Engineer: The target is a SnoaL-like domain-containing protein from Herbaspirillum: MSNLEQRVAALEAAEAIRQLKARYASLADQKYTTNYQRQPPLRMEKIALAQAACFTEDAIWEGGAEFGASLVGRDALAQWFMRSPWCYALHYYGSPEISVEGDVASARWRLWQIALREQTKKAVLLGALTYEEYARDQQGQWLCSRMRFEQTQMLPIDAGAFPLVTSFEQITDAAVRASSSTHL

The starting minibinder is: MRLILEIENEWYKYEAYLDGNTLIAIVTDSQGTESAEKELDPDVTEQDELENEAKLEGFWLLFGI

This is the structural model for those sequences.
Amino acid sequence: MSNLEQRVAALEAAEAIRQLKARYASLADQKYTTNYQRQPPLRMEKIALAQAACFTEDAIWEGGAEFGASLVGRDALAQWFMRSPWCYALHYYGSPEISVEGDVASARWRLWQIALREQTKKAVLLGALTYEEYARDQQGQWLCSRMRFEQTQMLPIDAGAFPLVTSFEQITDAAVRASSSTHL
Amino acid sequence: MRLILEIENEWYKYEAYLDGNTLIAIVTDSQGTESAEKELDPDVTEQDELENEAKLEGFWLLFGI
């Protein structure tokens, strides 16, 4: 394989990995309706299976420091993804540092997640770093083989001293009212 | 009901209990209390296995990732 072909393959791999993470995050967001409710069970199952399909069959998924525990395998991940403690979430994976070496790759990602707790209706902002590994399968598709949360931080979003709402429903209503108002 | 795992810091307290084969996860923070239950495989009996299940459920309940 020529040097140019190797460079193009590495760039194509990096782009495929970015698209994989975008698809993974989009699927995670699809678990919630426009009315800030979780999808019905059959829809949740379809989304969870699609999320798990972003991973290799034997993938390892690891929780953060104090919760440093693991799930192994696509089937375990599908079961994991079927459940959510939120009634709304929005995932923002960005700023990846990607390294490609032939048919394997690694990356570090930054995550921002806004979420609404299902029971208390309180909003939170989650920040995290992930370390991830990827492998190219026999069909040439890149899949995640390992995902580990290296840091996690949670910030409650409260109405404090600022005129802010305390839930995504209230935030959405304020945004709708602001967009319909006439500015002078 | 038996306490399996307790994690506490300035921001939250997480407690996991085993009641029969049911894992009971409880997180309390400044916003209140969230809880969940998960039925464990009866073959999950060793302390390190139970702690792994408790940590997974706590990560899910607290961070929802």

Where do they meet?

Analyst: The binder's helix and tail lie against target W61, F67, W80, L126 and F149, while its sheet and a loop reach target R117 to K122. All structures and binding outcomes here are computed, not measured.

Engineer: Take E to Q at position 34, V to T at 44 and W to H at 60. E34 touches target R117, Q119 and T120, V44 nothing consistently, and W60 target W80 and R83 to P85. What's this likely to do to binding?

Analyst: Likely nothing. Q34 hydrogen-bonds to R117, and H60 keeps tryptophan's partners, so a smaller ring may suffice. The parent sequence stays.

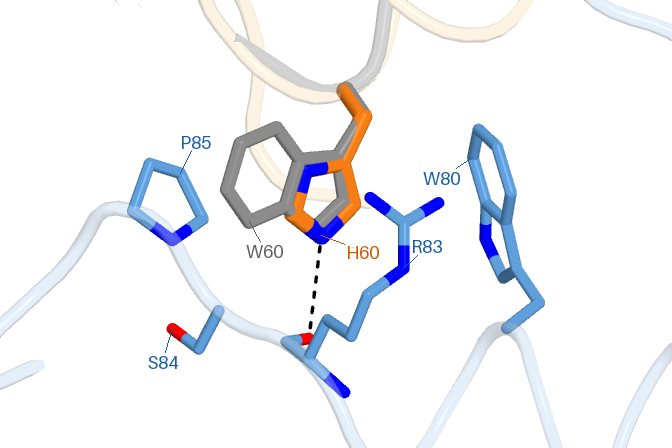
W to H at 60 beside W80, R83 and P85, with old side chain gray, new orange and target blue. In every panel, a dashed line is a polar contact in that particular model; the discussion ignores those that don't recur across predictions.

Engineer: Binder F63 rests against target F67, L126, T152 and M154. Any binding benefit from F to I at position 63?

Analyst: None; it's a predicted liability. Isoleucine reaches only L126, apparently too short to span this largely hydrophobic patch.

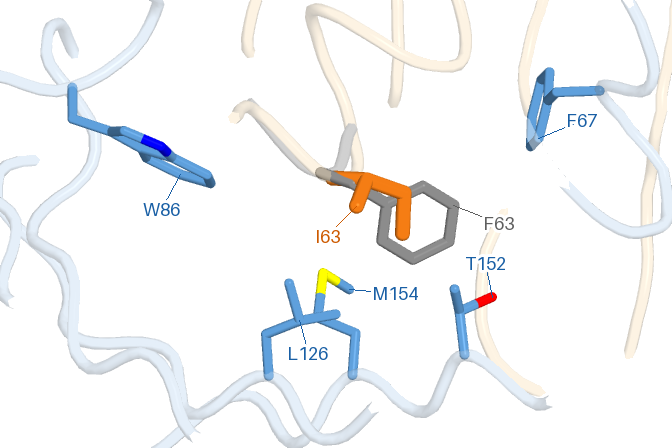
F to I at 63 among target F67, L126, T152 and M154.

Engineer: Binder Y12 touches target F67 and hydrogen-bonds to E66. Does binding get worse or better with Y to F at position 12?

Analyst: Most likely neither. The ring still meets F67, so the hydroxyl's bond seems dispensable.

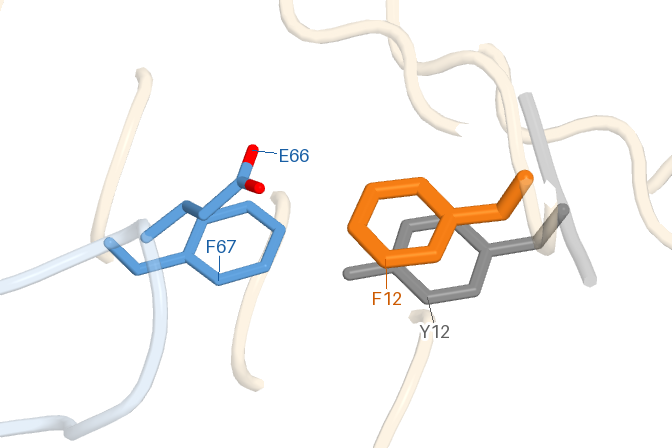
Y to F at 12 near target E66 and F67.

Engineer: Combine that mutation with N to L at position 9 and L to Y at 56. N9 grazes target E66; L56 contacts target A69 to L71 and W80. Is this a gain-of-affinity mutant?

Analyst: No, predicted affinity falls. L9 meets E66, and Y56 bonds to S70's backbone but leaves L71. Neither can be blamed alone.

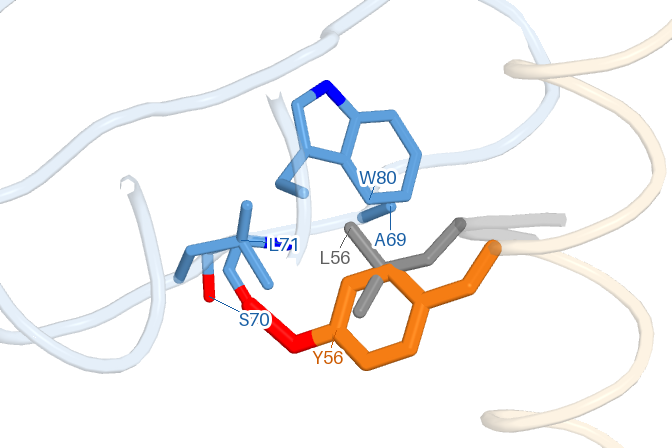
L to Y at 56 beside target A69, S70, L71 and W80.

Engineer: Next are F to K at position 59, F to I at 63 and I to V at 65. F59 touches target W61, G63, F67, F149 and T152, F63 its hydrophobic patch, and I65 target L126 and F149. Say whether this raises binding.

Analyst: It doesn't; predicted binding drops sharply, and the binder cannot be placed reliably. Weakening neighbouring hydrophobic contacts together may be too much.

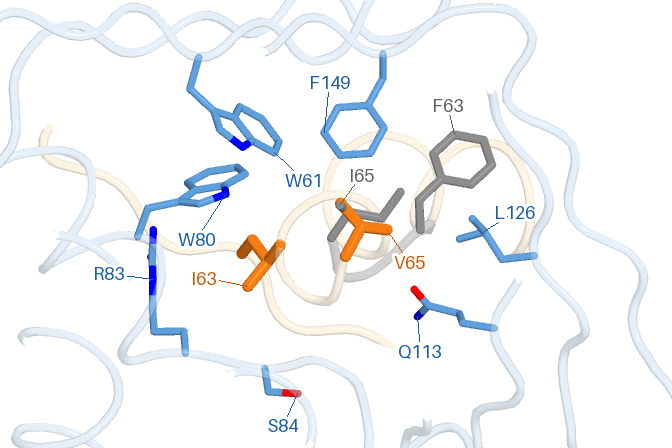
I to V at 65 and F to I at 63, with target W61, L126 and F149.

Engineer: Consider N to K at position 9, Q to E at 31 and N to K at 52. N9 brushes target E66, and N52 target A69 and S70. Q31 bonds to target R117 and A123 and touches K122 and P156. Favourable or unfavourable?

Analyst: Neither; the prediction looks neutral. K9 gains a salt bridge to E66, perhaps offset by E31 losing glutamine's hydrogen bonds.

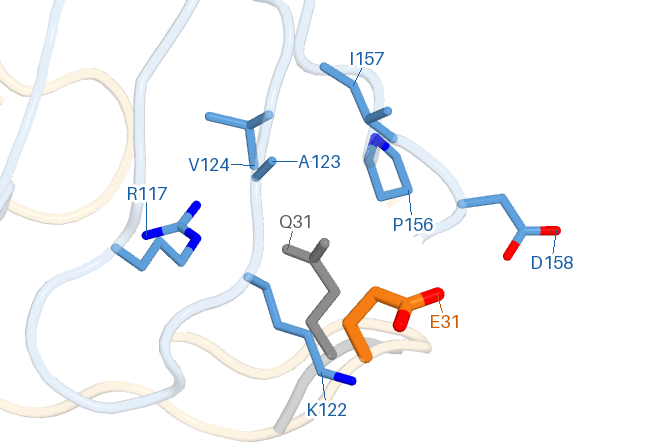
Q to E at 31 near target R117, K122, A123 and P156.

Engineer: What's F to D at position 59 likely to do, replacing the ring against target W61, F67 and F149?

Analyst: Likely nothing, surprisingly. Aspartate gives up most of that packing but hydrogen-bonds to the backbone of target E66 and F67, which may compensate.

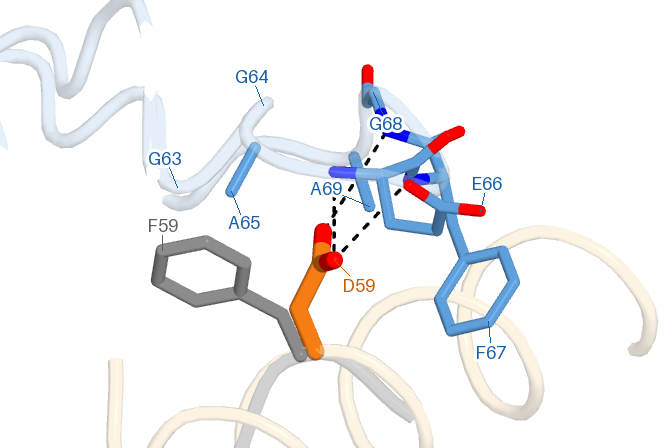
F to D at 59 beside the target loop containing E66 and F67.

Engineer: Any benefit from G to A at position 58, F to L at 59 and I to R at 65? G58 skims target F67, while F59 and I65 share target F149.

Analyst: None; together they're a predicted liability. A58 meets F67 and R65 reaches target W61, but L59 loses F149 and T152. Binder Y12 and Y14 also leave F67, so the cause is unclear.

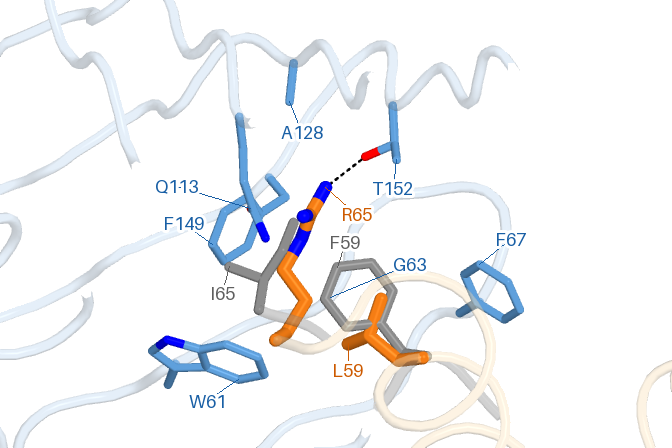
I to R at 65 and F to L at 59, near target W61, F67 and F149.

Engineer: Y12 bonds to target E66, Q31 to R117, and F59 touches F149. Worse or better with Y to K at position 12, Q to E at 31 and F to Y at 59?

Analyst: Worse, most likely. E31 pairs with target K122 and Y59 bonds to T152, but Y59 leaves F149 and K12 has no lasting partner. Lost packing may outweigh the polar gains.

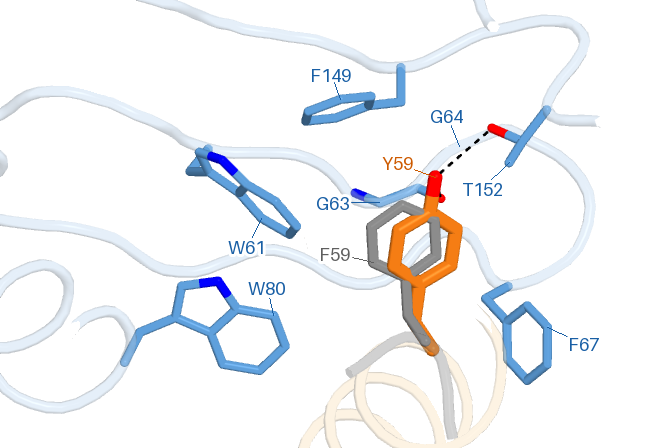
F to Y at 59 among target W61, F67, F149 and T152.

Engineer: Now L to W at position 5, E to Y at 34 and L to Y at 56. L5 has no regular partner, E34 lies along target R117, Q119 and T120, and L56 against A69 to L71 and W80. Does affinity rise?

Analyst: Yes, predicted affinity improves, and this becomes the parent sequence. W5 reaches target F67, Y34 keeps glutamate's neighbours while bonding to R117, and Y56 bonds to S70's backbone. Added aromatic surface may help, though no mutation is isolated.

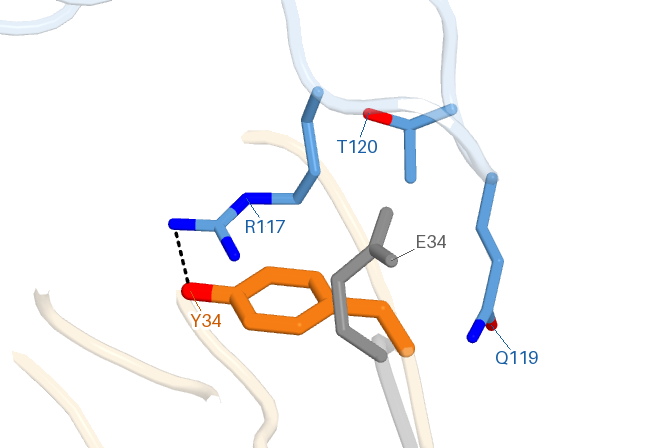
E to Y at 34 beside target R117, Q119 and T120.

Engineer: Binder L62 touches target F67, and its backbone bonds to R117. Say whether L to F at position 62 raises binding.

Analyst: It doesn't; predicted binding is flat. The backbone bond persists and the side chain trades F67 for M154, apparently an even exchange.

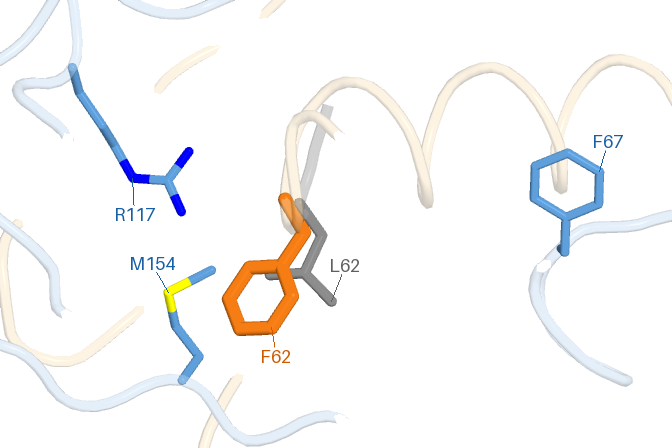
L to F at 62 near target F67, R117 and M154.

Engineer: Binder Y14 also leans on target F67. Is Y to I at position 14 favourable or unfavourable?

Analyst: Favourable in the prediction, making this the parent sequence. I14 has no stable target contact, so the effect may be indirect: binder D29 regains a salt bridge to R117, and N52 bonds to A69's backbone.

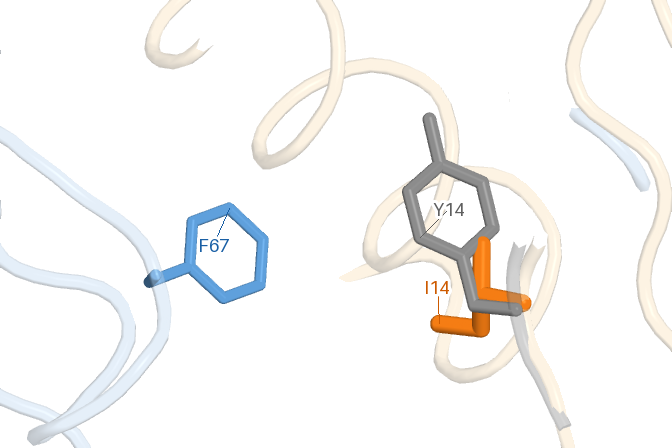
Y to I at 14 near target F67.

Engineer: What about S to T at position 35, Y to L at 56 and W to Q at 60? S35's backbone bonds to target Q119, Y56 touches F67, A69, L71 and W80, and W60 covers W80 and R83 to P85.

Analyst: They likely diminish binding. T35 keeps its bond and L56 remains well packed. Q60 hydrogen-bonds to W80 and R83 but abandons S84 and P85, a plausible cost.

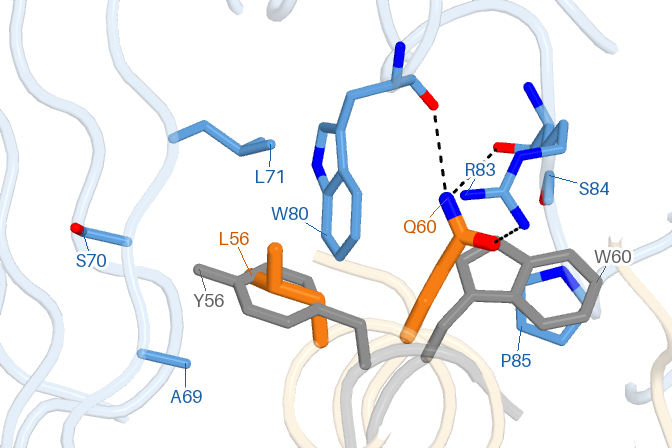
Y to L at 56 and W to Q at 60, with target L71, W80, R83 and P85.

Engineer: Any benefit from K to R at position 38, Y to L at 56 and I to Q at 65? K38 sits near like-charged target R83, Y56 bonds to A69's backbone, and I65 touches target W61, F67, L126 and F149.

Analyst: Yes, a predicted benefit, and the parent sequence takes all three. R38 lies against R83 despite the charge, and L56 reaches W61. Q65 keeps W61 and F149 while bonding to Q113 and, through its backbone, W80. Combining packing with hydrogen bonds may suit this spot, but credit can't be divided.

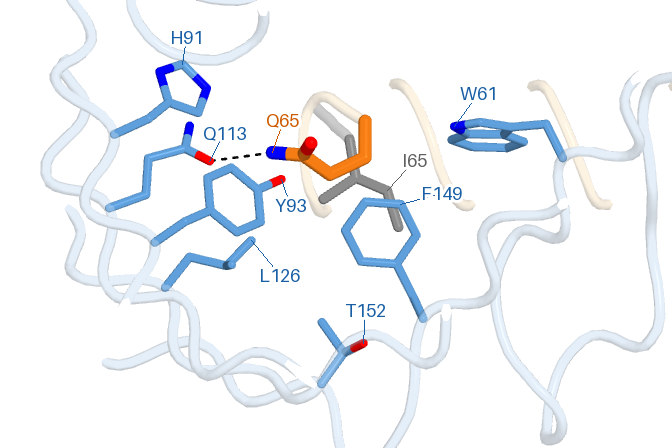
I to Q at 65 among target W61, Q113 and F149.

Engineer: Binder W60 still covers target W80 and R83 to P85. Worse or better with W to M at position 60?

Analyst: Worse, most likely. Methionine loses S84, P85 and the bond to R83's backbone. A flat ring with a hydrogen-bond donor, which histidine also offers, seems to fit better.

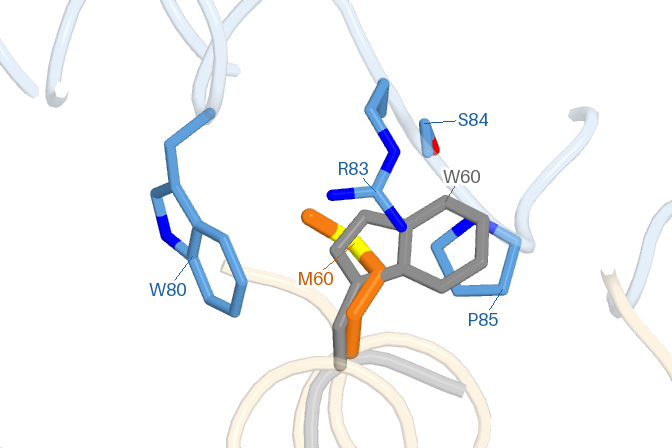
W to M at 60 beside target W80, R83, S84 and P85.

Engineer: E57 forms a salt bridge with target R83, W60 lies against it, and Q65 bonds to Q113. Does affinity rise with E to I at position 57, W to R at 60 and Q to A at 65?

Analyst: No, predicted affinity falls steeply. The bridge disappears, R60 approaches like-charged target K31, and A65 retains only F149. Each could contribute.

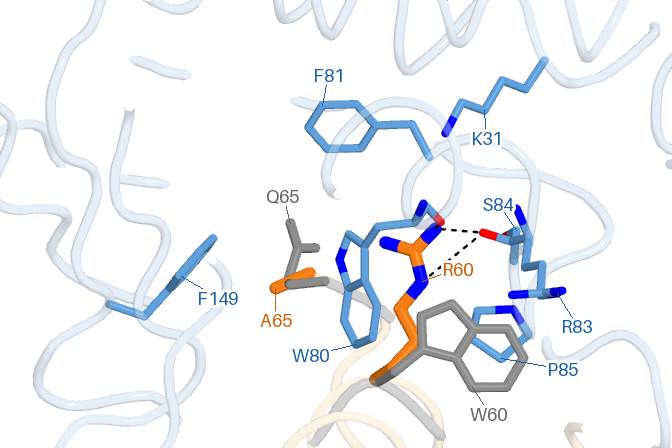
W to R at 60 and Q to A at 65, near target K31, W80 and F149.

Engineer: Take N to Q at position 52, E to F at 57 and F to W at 63. N52 contacts target A69 and S70, E57 pairs with R83, and F63 spans F67, L126, T152 and M154. Say whether this raises binding.

Analyst: It doesn't; it lowers predicted binding greatly. Q52 still meets A69 and W63 keeps phenylalanine's partners, but F57 hardly reaches R83. The missing salt bridge is again a suspect, though tryptophan's bulk could matter.

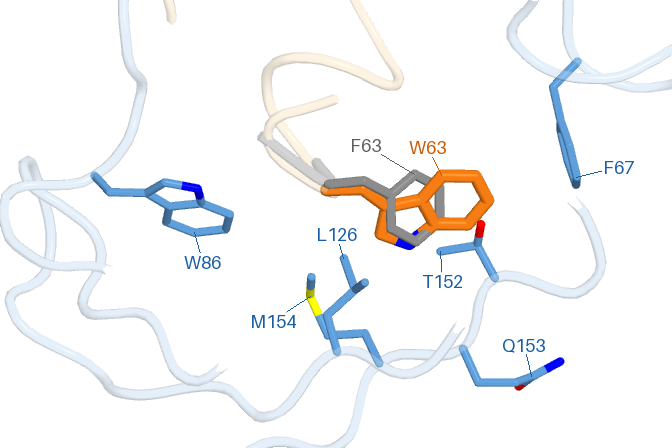
F to W at 63 among target F67, L126, T152 and M154.

Engineer: Which design comes out best?

Analyst: The one carrying W5, I14, Y34, R38 and Q65, with leucine restored at 56. It is predicted to bind far better than the start, with a confidently modelled interface: MRLIWEIENEWYKIEAYLDGNTLIAIVTDSQGTYSAERELDPDVTEQDELENEAKLEGFWLLFGQ

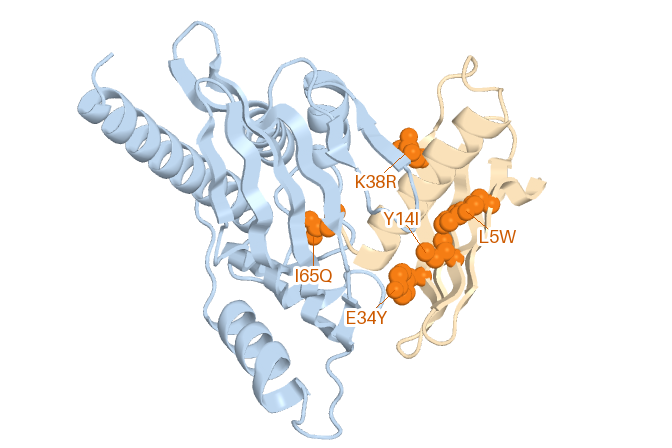
The final complex, target pale blue and binder pale orange, with side chains changed from the start as orange spheres.

Engineer: What does this target want from a binder?

Analyst: The predictions favour a helix presenting phenylalanine at 63 to target F67, L126 and M154, and a hydrogen-bonding ring at 60 along W80 to P85. They appear to favour glutamate at 57 opposite R83, although it never changes alone. Leucine fits at 56, and position 59 accepts phenylalanine for packing or aspartate for backbone bonds.

Around that core, isoleucine beats tyrosine at 14, while W5, Y34, R38 and Q65 have support only in combinations. Avoid isoleucine at 63 and flexible chains at 60, and be wary of hydrophobic replacements at 57 or of stripping packing from 59, 63 and 65 together.